Variants of a minibinder against FabZ

Target, FabZ: MNILPRKITDKAVVENLIPQKAPFVMVDSLHAFSSEMITAGLTVTADNLFTDNNNFQESGIIEHMAQSVALHTGYDFFLKEEHAPTGYIGAIKKITIEELPKVGDTLITTVHILQEFMGITLVSVSTKCNGEVIAIGEMKTALA

Starting minibinder: NKYPGFTPKQLDQALFDYIKMSIADFVKYLKKLDDKQEAREDFEDLVKNMKLHMKHLRSEKKKEEIDKLFKEVKKMVD

All structures and binding outcomes described here were computed, not measured.

1. Binder edit K32→L was predicted to boost binding over the starting design, the initial reference. In helix 1, the lysine had rested against target I120 and A142, whereas the leucine touched only I120. Binder H53 also lost contact with target F50. An uncharged side chain probably suited the nonpolar surface around I120 better than a charged one. This mutant became the reference.

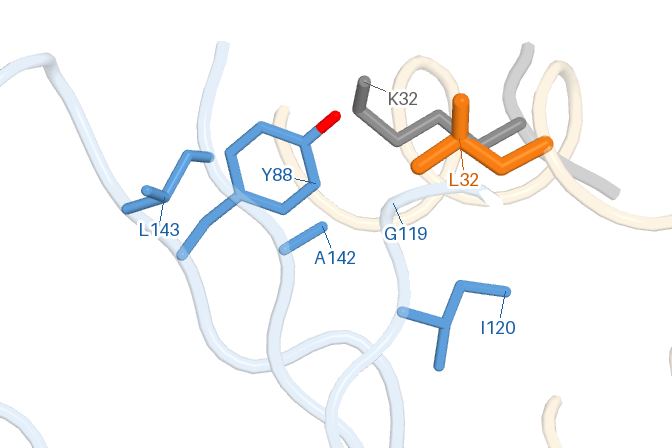
K32→L near target Y88, I120 and A142, with the old side chain in gray, the new one in orange and target residues in blue. Dashes in these pictures mark polar contacts in a single prediction; some don't hold up in repeat predictions, and the text doesn't count them.

2. A14→V left predicted binding essentially unchanged. The helix 1 alanine had touched target P23 and F24, and the valine met only P23. The added bulk brought no new contact, and A14 was retained.

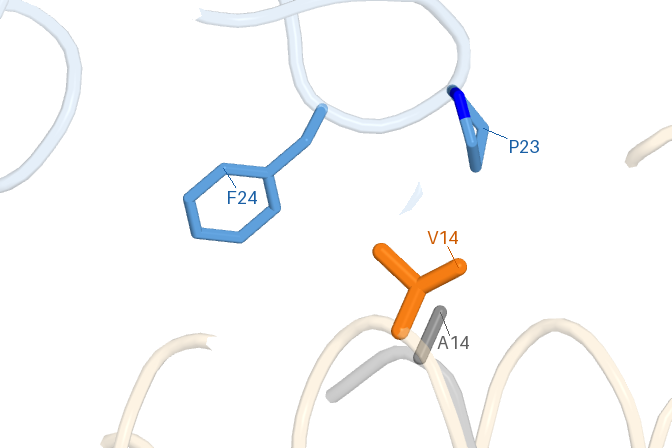
A14→V beside target P23 and F24.

3. The K2→H mutant scored level with the reference. In the binder's N-terminal loop, the lysine had hydrogen-bonded to the backbone of target T51, while the histidine merely grazed target D47. That bond therefore seemed to contribute little. The edit was not kept.

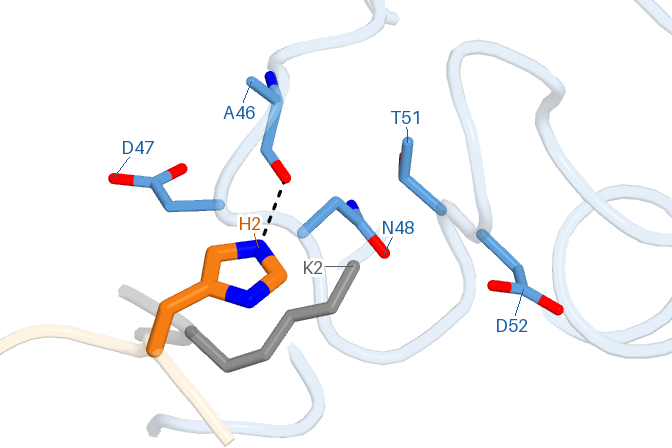
K2→H near target D47, N48 and T51.

4. Predicted binding was much weaker with E38→F/D42→N. Both helix 2 acids had formed salt bridges, E38 with target K140 and D42 with target K93 and K140. F38 simply lay against K140, and N42 touched target Y88 instead of A91. Lost charge pairing was the likely cause, although contacts also shifted elsewhere and neither edit was tested alone. The reference stood.

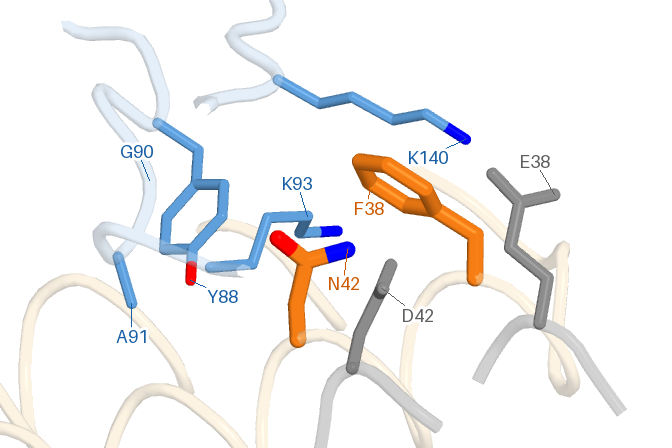
E38→F/D42→N with target Y88, A91, K93 and K140.

5. A14→F was predicted to diminish binding. The phenylalanine met target P23 and F24, just as the alanine had. Elsewhere, binder H53 lost its hydrogen bond to target E63, and binder Y29 reached target A91. Since valine had been tolerated, the larger ring may have nudged the binder out of position. Alanine stayed.

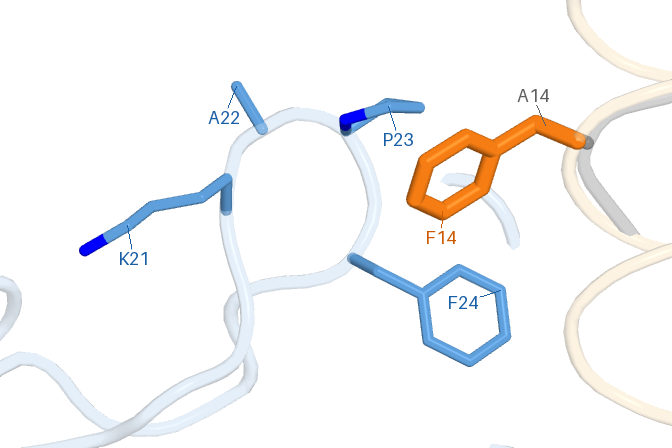
A14→F beside target A22, P23 and F24.

6. The L32→P mutant scored far below the reference and was discarded. The contacts did not explain this, as the proline still touched target I120 and binder H53 regained target F50. Proline lacks the backbone amide hydrogen used in helical hydrogen bonding, so it plausibly destabilized helix 1.

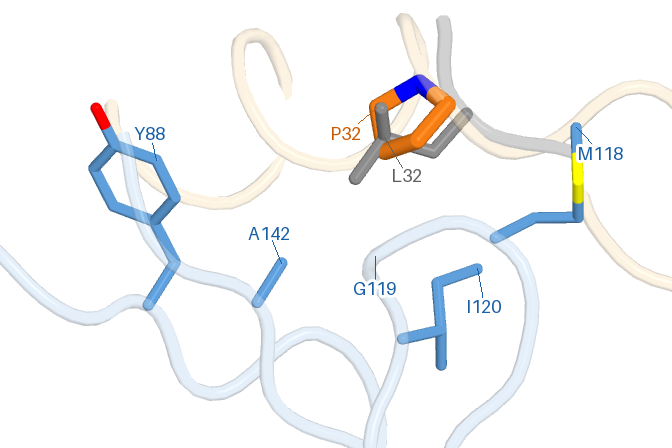
L32→P near target G119, I120 and A142.

7. N1→Q/L32→F made no appreciable difference to predicted binding. In the loop, Q1 brushed target D47, where N1 had had no lasting partner. F32 kept target I120 and extended to Y88, G119 and A142, while binder Y29 gained a hydrogen bond to target K140 but left Y88. The wider reach of the ring apparently offered no net advantage over leucine, and neither edit was kept.

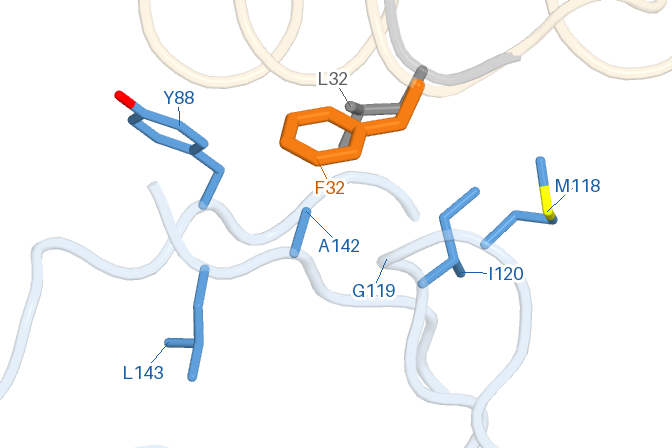
L32→F among target Y88, G119, I120 and A142.

8. Predicted binding was stronger with H53→Y. The helix 2 histidine had touched target S59 and hydrogen-bonded to target E63. The tyrosine preserved these contacts, settled against target F50 and E63, and also bonded to the E63 backbone. In addition, binder Y18 gained a hydrogen bond to target Q20. The longer, hydroxyl-bearing ring probably filled this partly aromatic, partly polar site more fully. This mutant became the reference.

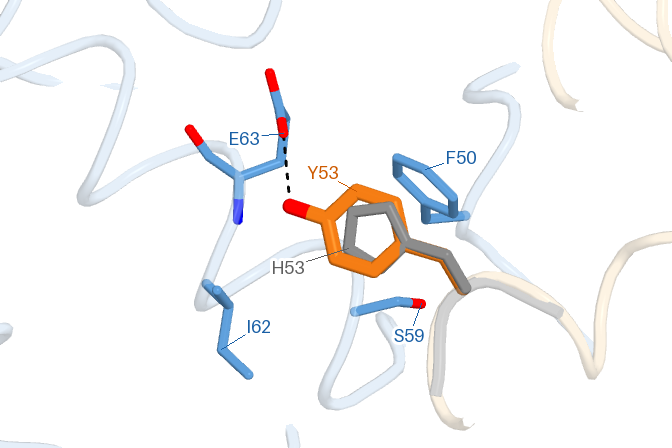
H53→Y with target F50, S59, I62 and E63.

9. K2→R/Y53→A scored below the new reference. Alanine gave up the tyrosine's interactions with target F50 and E63, making only a bond from its own backbone to target S59, and binder Y18 lost target Q20. R2 traded the bond to the target T51 backbone for a glancing contact with D47. Because losing that bond had been harmless in mutant 3, removal of the ring was the likelier cause. Both edits were dropped.

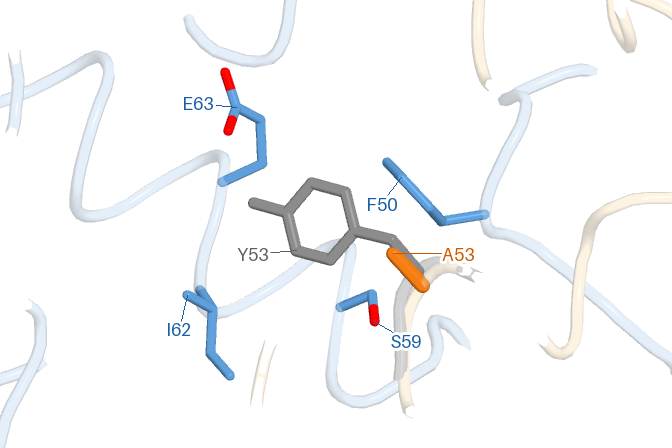
Y53→A near target F50, S59 and E63.

10. D42→W/H56→Y was predicted to diminish binding sharply. In helix 2, W42 lay against target G90 and K140, without the aspartate's salt bridges to K93 and K140. Y56, further along that helix, kept target F50 but lost the histidine's contact with Q57 and hydrogen bond to S59. As in mutant 4, a large drop accompanied the loss of binder D42, suggesting that its charge mattered, though the edits were not separated. The reference was retained.

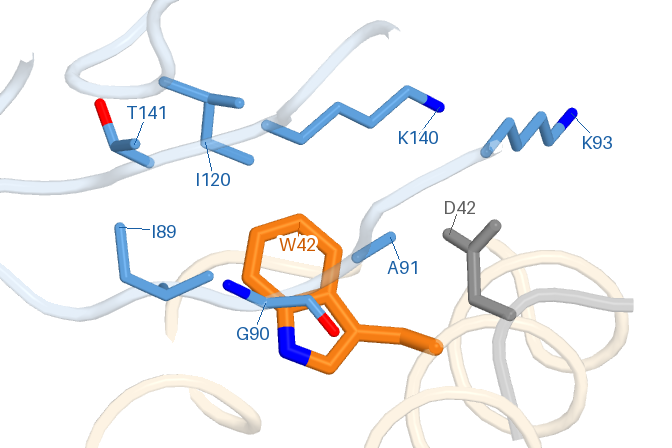
D42→W with target G90, A91, K93 and K140.

11. The Y3→V/S22→Y mutant scored above the reference. In the loop, Y3 had rested on target A22 and P23 and shared a backbone hydrogen bond with target D47; V3 touched target L49 instead. In helix 1, S22 had made no consistent contact, whereas Y22 hydrogen-bonded to target E63 and leaned on I89. The tyrosine may have spanned a gap too wide for serine, but the gain could not be assigned to either edit alone. Both were carried forward in the new reference.

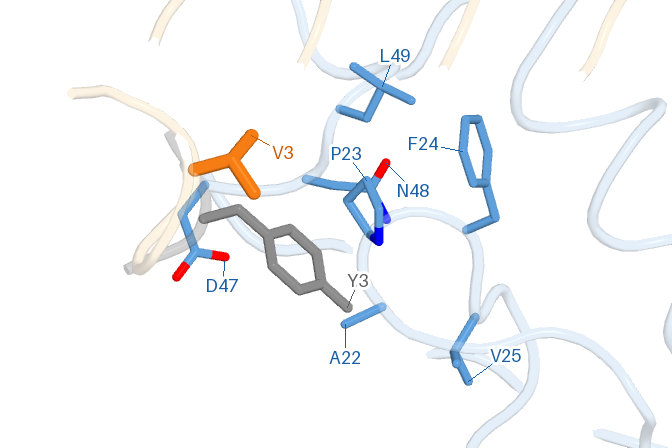
Y3→V near target A22, P23, D47 and L49.

12. With H56→T, predicted binding held steady. The threonine stayed against target F50 but lacked the histidine's contact with target Q57 and bond to S59, which thus appeared dispensable. This pointed further toward D42→W as the problem in mutant 10, although a bulky tyrosine at binder position 56 could have had its own cost. H56 remained.

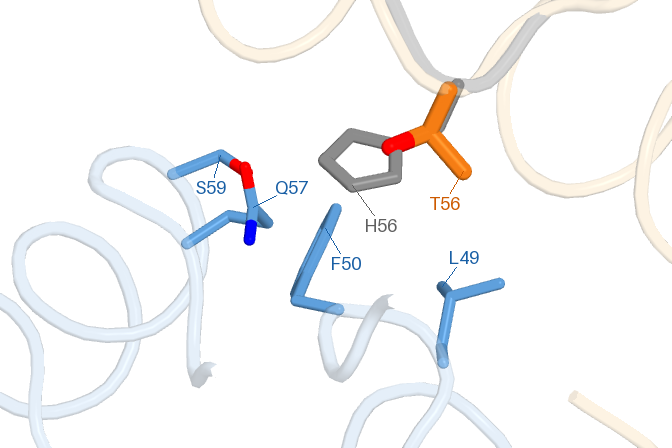
H56→T beside target F50, Q57 and S59.

13. L32→Y scored about the same as the reference and was not adopted. Beyond the leucine's contact with target I120, the tyrosine reached target G119 and A142 and hydrogen-bonded to the L143 backbone, while binder D42 lost its packing against target K93. As with phenylalanine, a larger side chain seemed to add little once I120 had a nonpolar partner compatible with the helix.

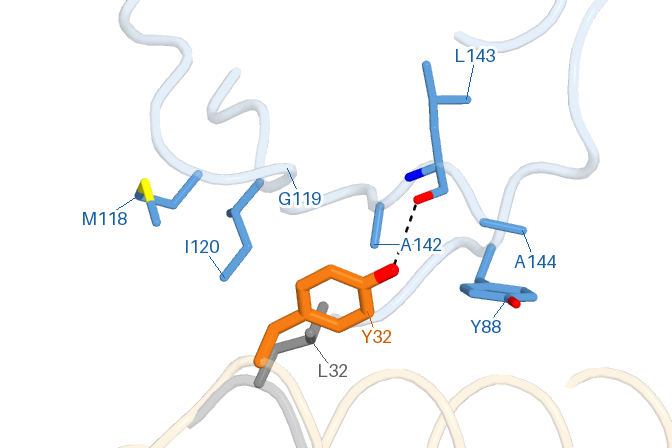
L32→Y among target G119, I120, A142 and L143.

14. K2→Q/Y18→R was predicted neither to boost nor to diminish binding. In helix 1, R18 still lay against target Q20 and F24, but a salt bridge to target E63 replaced the tyrosine's hydrogen bonds to Q20 and E63. Q2 only skimmed target D47, losing the lysine's bonds to the N48 and T51 backbone, and binder Y22 left target I89. The new charge pair may have offset these losses. The reference did not change.

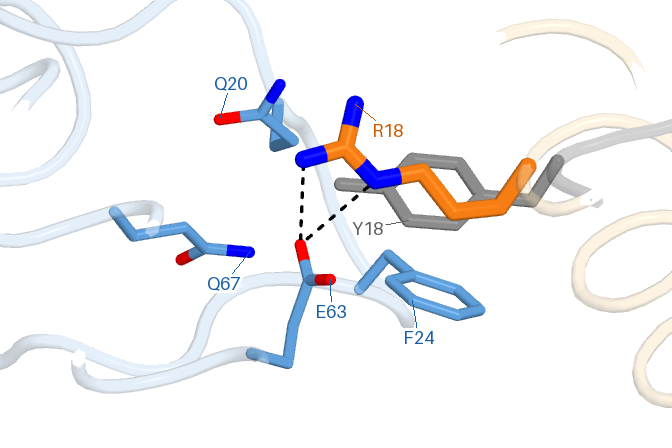
Y18→R with target Q20, F24, E63 and Q67.

15. The K2→R/D25→Y mutant scored on a par with the reference. R2 made only faint contact with target D47 and gave up the lysine's bonds to the target backbone, again suggesting that they mattered little. In helix 1, Y25 sat against target Y88 as the aspartate had, finding no further partner. Neither edit was carried forward.

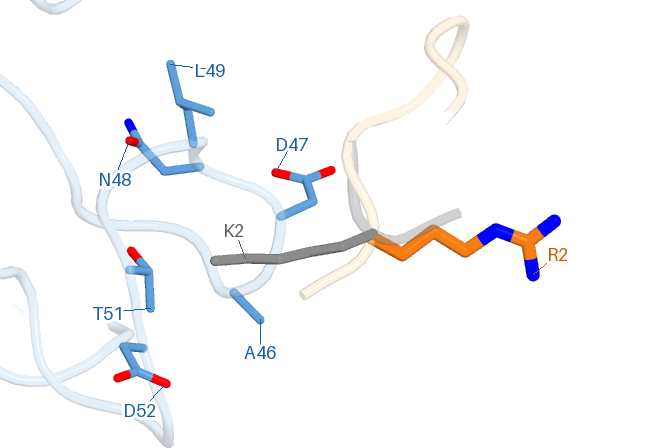
K2→R near target D47, N48 and T51.

16. Predicted binding was much the same after D25→N. Both the acid and the amide rested on target Y88, so this contact did not appear to need a negative charge. The reference kept D25.

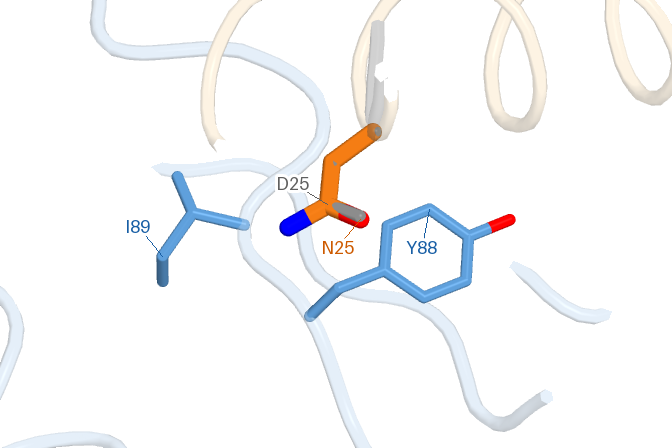
D25→N beside target Y88 and I89.

The highest-ranked design was mutant 11, which carried Y3→V/S22→Y/K32→L/H53→Y. It scored far above the starting design, and its interface was predicted with confidence.

Final minibinder: NKVPGFTPKQLDQALFDYIKMYIADFVKYLKLLDDKQEAREDFEDLVKNMKLYMKHLRSEKKKEEIDKLFKEVKKMVD

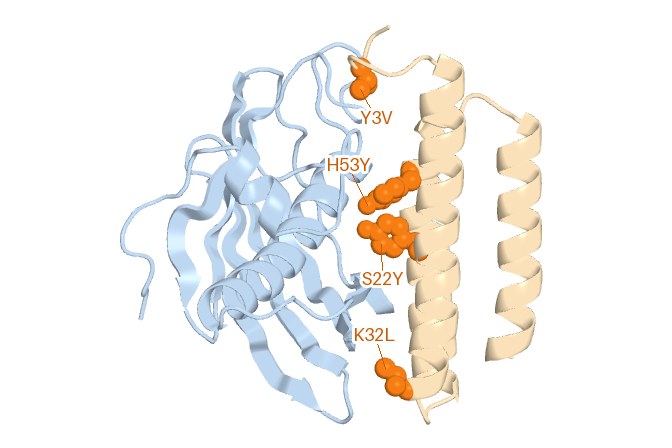
The final complex, with FabZ in pale blue, the binder in pale orange and side chains that differ from the start as orange spheres.

Overall, the predictions favored a binder that surrounded target E63 with long, hydrogen-bonding side chains. Tyrosine at binder position 53, which also covered target F50, had the most direct support. Y22 was favored together with V3, and position 18 accepted tyrosine or, alongside Q2, arginine. Opposite target K93 and K140, the predictions favored acids on helix 2: E38, D42 and D45 supplied the salt bridges, although the first two were changed only in combined edits and D45 was never varied. Against target I120, binder position 32 called for a hydrophobic residue suited to a helix, with leucine sufficient and aromatic rings no better.

Binder positions 2 and 25 tolerated varied side chains, and position 56 accepted threonine. The predictions argued against proline or lysine at binder position 32, a bulky ring in place of alanine or valine at 14, and combinations that removed the ring at 53 or the acid at 42.